Scientist: The target is a SnoaL-like domain-containing protein from Pseudomonadota, possibly just one domain of it. Its sequence is: MQNIKQTVIDALQTLVSNPEHDENKIAVFFDPSYQQVVDGKQLDYSGFIQHIAALKSHTKHMSVSIKSIVAENDTVFTHHYVNVEKNQGERSEFEVFARFTLASGRIICCEELTRMISGAPNDRDLGSRS

The starting design is an 82-residue minibinder: MSKEKKLSWQDLINFLFLRLGNKLGMEPNPKEQVKKVIKFFKAMLKFFKKYEKEFKSGKELSAEEFLAKIQEFQEIFDKEEN

Structure prediction before any mutation:
């Protein structure tokens, strides 16, 4: 029995809570075939890596708080919050509902919807911005 | 890319401690928190003893090896008695 919920938790911590963009650690949890859909915008693995790099380059601090996580077969659903502090101190908070699909212990697909709870209007697409 | 050896054993240990902190933050019952901590250190001692030479050597891990070690640690942890 694989603990795929823990894999997703680990992946979110790696993506969000690690202040450095560490492609080596991302590769531990995300398969090179990875496809992401965030609010209708699709990214492959390369685009996903570039997105994370861009996000971290503009942020001083990020954190994730997982409210609920459930698993069925090879699928994990999360309800989580992401808090972002930009380099100049501006803060945003996002509510995320995400469906992760795993194969061979790594994430191959994520589909998510995000909603900004607070923050500047021009940050509304921060989670999906390329 | 995932076959390159760019992760350290220190990275692995730091990750396992971060995972403990996350599990404790999700556990409201203090008695269960203590059980998790005790199990973690028992598992960590066994894990360190098994891989002492690799820790000392500064040997690096690929992403695949890193994931396998995380899974191995979890198996040791799951088997520990509290």
């Amino acid at each position: 029995m694989q603990n795929i919920k823990q894999t997703v938790i680990d992946a979110l911590q790696t993506l969000v809570s690690n202040p450095e963009h560490d492609e080596n650690k991302i590769a531990v949890f995300f398969d090179p075939s990875y496809q992401q859909v965030v609010d209708g915008k699709q990214l492959d693995y390369s685009g996903f890596i570039q997105h994370i790099a861009a996000l971290k380059s503009h942020t001083k601090h990020m954190s994730v708080s997982i409210k609920s996580i459930v698993a069925e077969n090879d699928t994990v659903f999360t309800h989580h919050y992401v808090n972002v502090e930009k380099n100049q101190g501006e803060r945003s908070e996002f509510e995320v509902f995400a469906r992760f699909t795993l194969a061979s212990g790594r994430i191959i697909c994520c589909e998510e919807l995000t909603r900004m709870i607070s923050g500047a209007p021009n940050d509304r697409d921060l989670g999906s911005r390329s | 890319m995932s076959k390159e050896k760019k992760l350290s054993w220190q990275d692995l240990i730091n990750f396992l401690f971060l995972r403990l902190g996350n599990k404790l933050g999700m556990e409201p019952n203090p008695k269960e928190q203590v059980k998790k901590v005790i199990k973690f250190f028992k598992a960590m001692l066994k894990f360190f003893k098994k891989y002492e030479k690799e820790f000392k050597s500064g040997k690096e891990l690929s992403a695949e090896e890193f994931l396998a070690k995380i899974q191995e640690f979890q198996e040791i942890f799951d088997k520990e008695e509290n």

Which site are we considering?

Colleague: A surface formed by the target's N-terminal helices, with neighbouring loops and strands. Every structure and outcome here is a computer prediction, based on how a model rates the interface, with nothing measured. Each design is compared with the template, meaning the best design so far.

Scientist: What does L67D do in the binder's third helix?

Colleague: It is predicted to impair binding. A hydrophobic side chain becomes acidic, but neither the start nor this design has a reliable placement on the target, so contacts cannot say why.

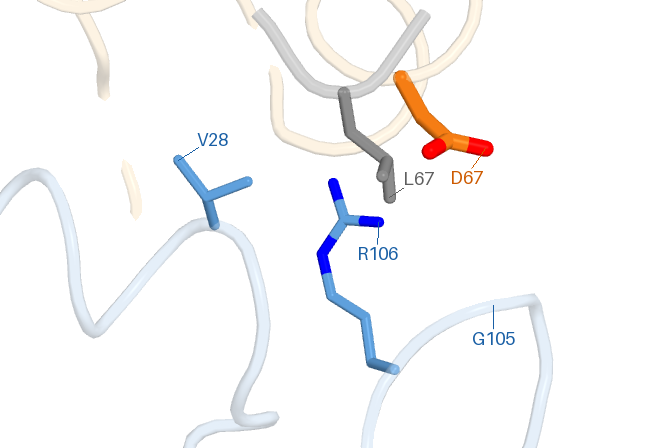
Binder L67D near target V28, G105 and R106, with the old side chain gray, the new one orange and target residues blue. The close-ups each come from a single predicted structure, whose polar contacts are dashed; some don't hold up in repeat predictions, and the text doesn't count them.

Scientist: And D11H, in the first helix?

Colleague: That design scores below the template. Histidine removes a negative charge, though without a dependable pose there is no partner to connect that to.

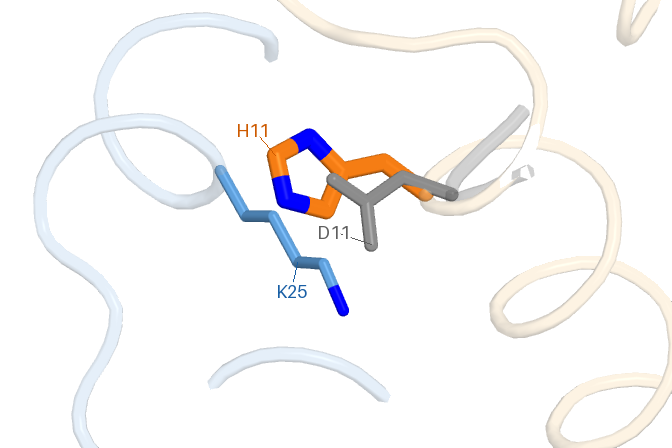
Binder D11H with target K25.

Scientist: What about K6N in the opening loop, with N22T in the first helix?

Colleague: The pair is predicted to bind worse. One replacement removes a positive charge and the other adds a branched side chain. The placement remains uncertain, and their effects cannot be separated.

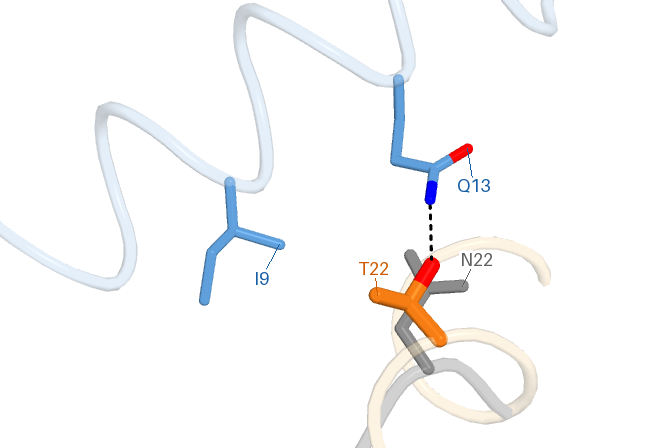
Binder N22T with target I9 and Q13.

Scientist: Suppose we combine F15L in the first helix, E60K in a loop and L67N.

Colleague: Predicted binding is about unchanged. A smaller hydrophobic residue, a charge reversal and a new amide still yield no trustworthy pose. The start remains the template.

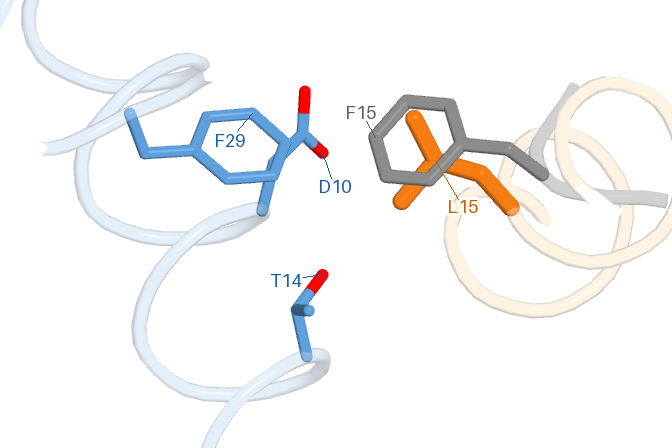
Binder F15L with target D10, T14 and F29.

Scientist: And L67N with K23M, in the first helix?

Colleague: This design is predicted to bind better and becomes the template. There is now a defined pose, with binder N67 hydrogen bonding to the backbone of target V28 and G105, which leucine's side chain cannot do. Binder M23 has no consistent contact. Still, L67N brings no gain in the previous combination, so neither replacement earns the credit alone.

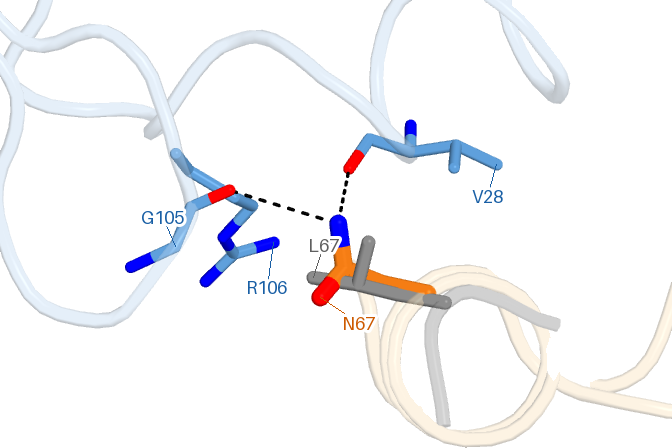
Binder L67N with target V28, G105 and R106.

Scientist: How do M1V and S2K in the opening loop fare alongside N67I?

Colleague: They are predicted to weaken binding greatly. In the template, binder M1 has no regular partner and S2 only grazes target R106, while binder N67 bonds to the target backbone. Afterwards the placement is unreliable. Losing the amide is a plausible cause, although the loop replacements may contribute.

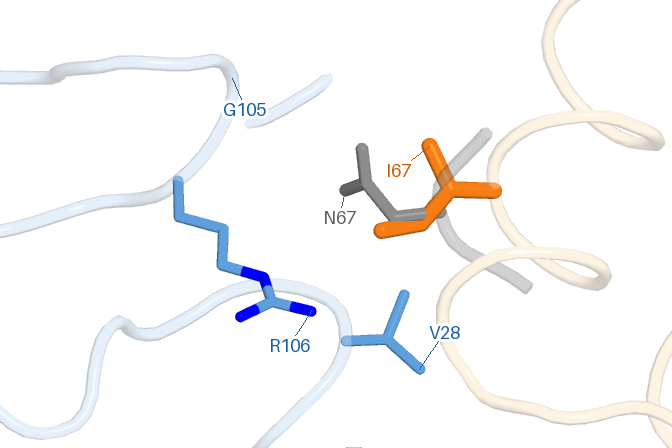
Binder N67I with target V28, G105 and R106.

Scientist: What happens with G25K in the first helix?

Colleague: It scores above the template and is carried forward. Neither glycine nor lysine holds a steady contact here, but binder Q74 now rests against target Q6. Lysine favors helices more than glycine does, so the benefit may be indirect.

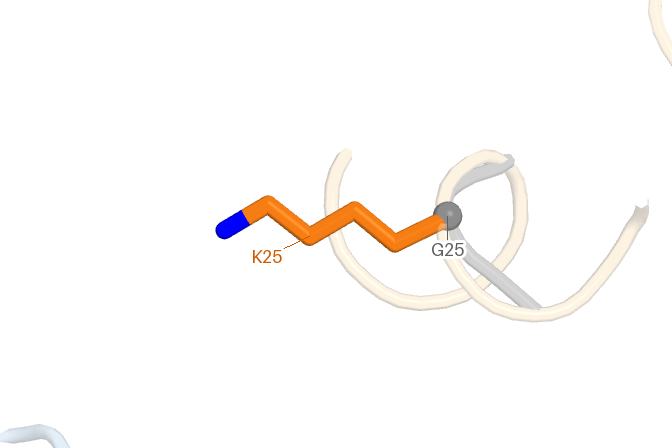
Binder G25K, with no target residue near enough to draw.

Scientist: Take F15L and M26Q in the first helix, plus F66V in the third.

Colleague: Together they are predicted to improve binding, and all three enter the template. Binder F15 lies against target D10 and F29, whereas L15 meets V28 and F29, a more hydrophobic setting that may suit it. Binder Q26 keeps methionine's contact with target I9 but not I66, and binder V66 stays on target V28.

Elsewhere, binder S2 gains target P32, binder D11 reaches target K25, and binder R19 hydrogen bonds to target N3. Binder I70 and Q74 leave target F29 and Q6, respectively. No single replacement can be credited.

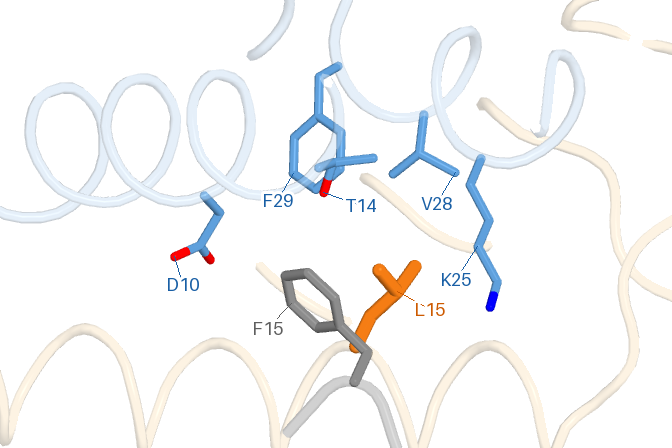
Binder F15L with target D10, T14, K25, V28 and F29.

Scientist: What does R19L do in the first helix?

Colleague: By the model, that design is far less likely to bind. Binder R19 forms a salt bridge with target D10, hydrogen bonds to N3 and leans on Q6. Leucine offers neither charge nor side-chain hydrogen bonds, which probably explains why the pose becomes uncertain.

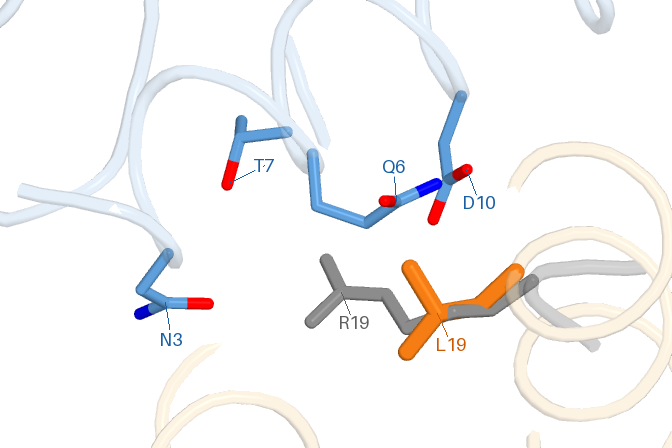
Binder R19L, laid onto the earlier design's pose, with target N3, Q6, T7 and D10.

Scientist: And A63L in the third helix?

Colleague: It scores far below the template. Alanine fits against target A27 and V28, while leucine keeps only A27. Binder S2, K6 and D11 lose target P32, N24 and K25, respectively, although binder L15, K25 and Q71 find new contacts. The larger side chain seems to disturb a close fit.

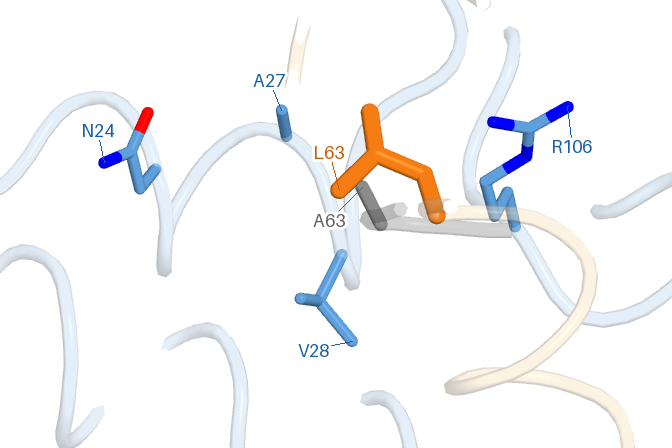
Binder A63L with target N24, A27, V28 and R106.

Scientist: How about N22V?

Colleague: Predicted binding is much weaker. Both side chains touch target I9 and Q13, but only asparagine hydrogen bonds to D10. Binder R19 and Q74 also lose target N3. Extra packing by binder L18 and I70 apparently cannot make up for the missing polar interactions.

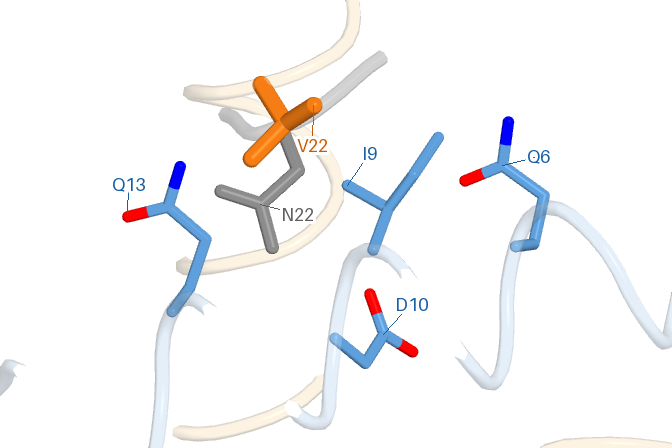
Binder N22V with target Q6, I9, D10 and Q13.

Scientist: What of the binder replacements K25L and N67G together?

Colleague: They are predicted to impair binding. Binder position 25 just brushes target Q13 either way. Glycine at 67 gives up the hydrogen bonds to target V28 and G105 and the packing against R106, retaining only a faint touch on V28. Binder R19 also loses its bond to target N3. That points toward N67G, without isolating it.

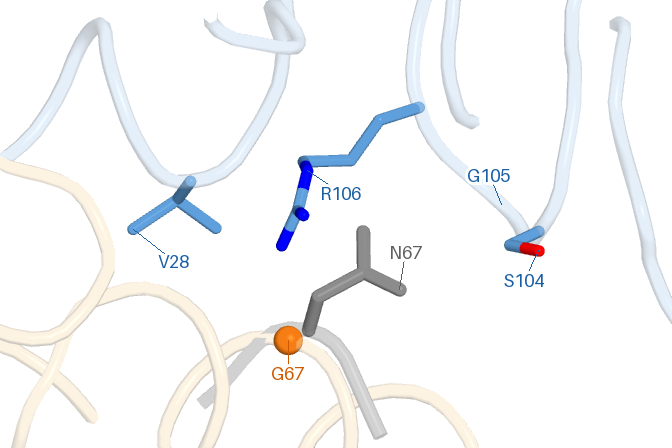
Binder N67G with target V28, S104, G105 and R106.

Scientist: And L7K in the opening loop?

Colleague: The design is predicted to bind far worse. Leucine sits against target N24, and with lysine the binder has no dependable placement. A positive charge near target K25 might be unfavorable, or leucine may help hold the loop in shape.

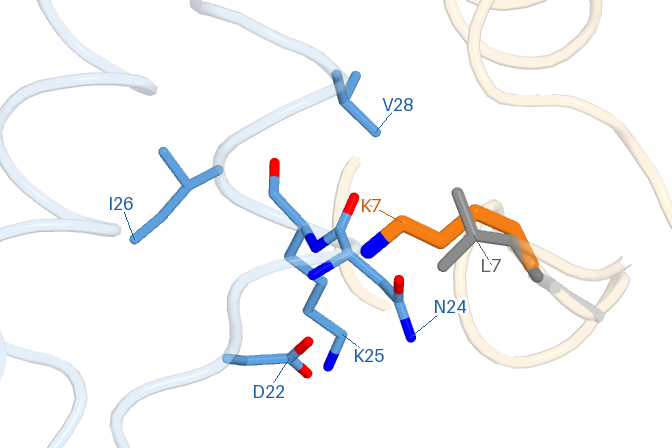
Binder L7K, laid onto the earlier design's pose, with target D22, N24, K25, I26 and V28.

Scientist: What does R19T give?

Colleague: It is predicted to weaken binding sharply. Threonine keeps none of arginine's contacts with target N3, Q6 and D10. The binder shifts, and its S2, K6 and D11 lose their packing. Considered alongside leucine, this suggests the position needs reach and positive charge, beyond mere polarity.

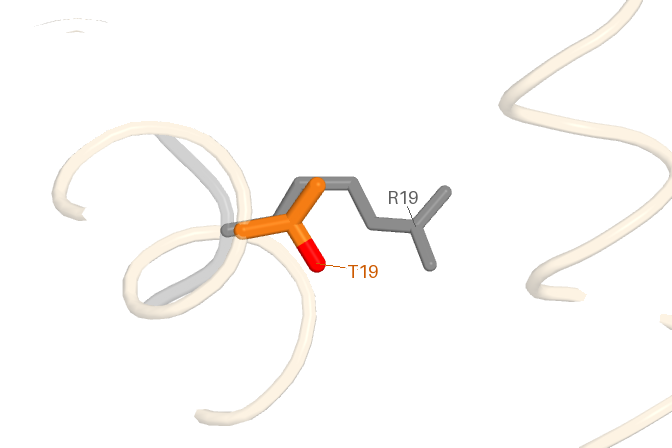
Binder R19T, with the old binder laid onto the new pose and no target residue near enough to draw.

Scientist: Suppose R19L comes with K6L and, in the third helix, D78A.

Colleague: That combination scores far below the template. Binder L19 touches target D10 but cannot form the salt bridge. Binder position 6 nearly leaves target N24, and position 78 loses its glancing contact with target Q2. Binder L15 gains target K25, while binder D11, N22 and Q74 each lose some packing. Given its effect alone, R19L could account for the outcome.

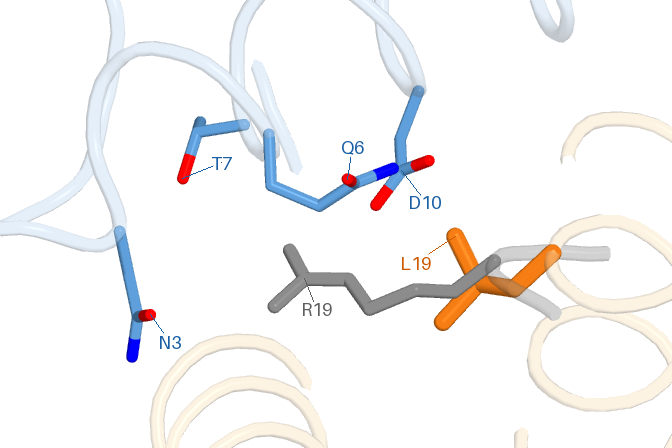
Binder R19L with target N3, Q6, T7 and D10.

Scientist: And E64Y in the third helix?

Colleague: It is predicted to strengthen binding, and it is kept. Glutamate forms a salt bridge with target R106, whereas tyrosine lies against that arginine. An aromatic ring can cover arginine's flat, charged group, which may be worth more here than a salt bridge competing with water.

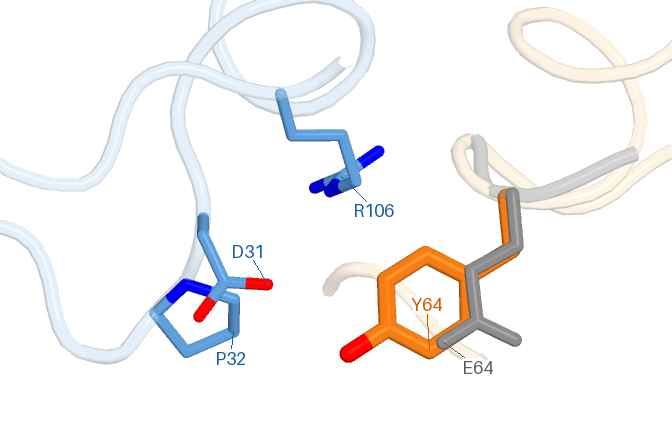
Binder E64Y with target D31, P32 and R106.

Scientist: Which design is best overall?

Colleague: That one, carrying F15L, K23M, G25K, M26Q, E64Y, F66V and L67N. It is predicted to bind far better than the start, with a confidently modelled interface. Its sequence is: MSKEKKLSWQDLINLLFLRLGNMLKQEPNPKEQVKKVIKFFKAMLKFFKKYEKEFKSGKELSAYEVNAKIQEFQEIFDKEEN

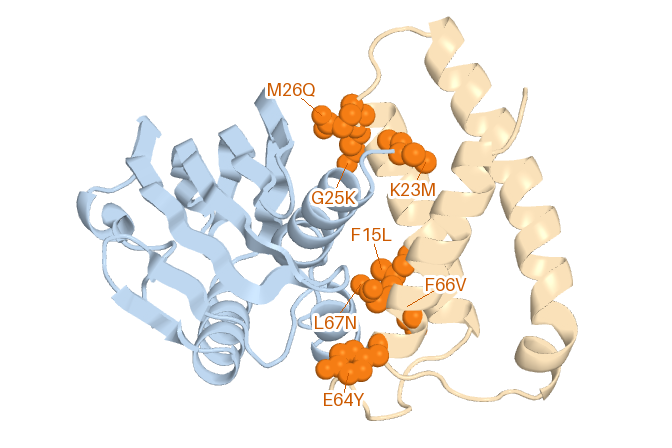
The whole final complex, with the target pale blue, the binder pale orange and side chains that differ from the start as orange spheres.

Scientist: So what does this target want from a binder?

Colleague: The predictions favor polar partners for the target's first helix. Binder R19 supplies a long, positive side chain for target D10 and N3, and binder N22 adds an amide for D10. Beside them, binder M23 and Q26 rest on target Q6 and I9.

Around target A27, V28 and F29, they favor compact hydrophobic packing from binder L15, A63 and V66, though only position 63 is varied alone. They also favor an amide at binder 67 for the backbone of target V28 and G105, judging from combined replacements, and tyrosine at binder 64 against target R106. At the edge, binder K6 and L7 meet target N24, and binder D11 forms a salt bridge with target K25.

On the binder, the predictions argue against shorter, uncharged residues at 19, losing the amides at 22 or 67, added bulk at 63 and a positive charge at 7.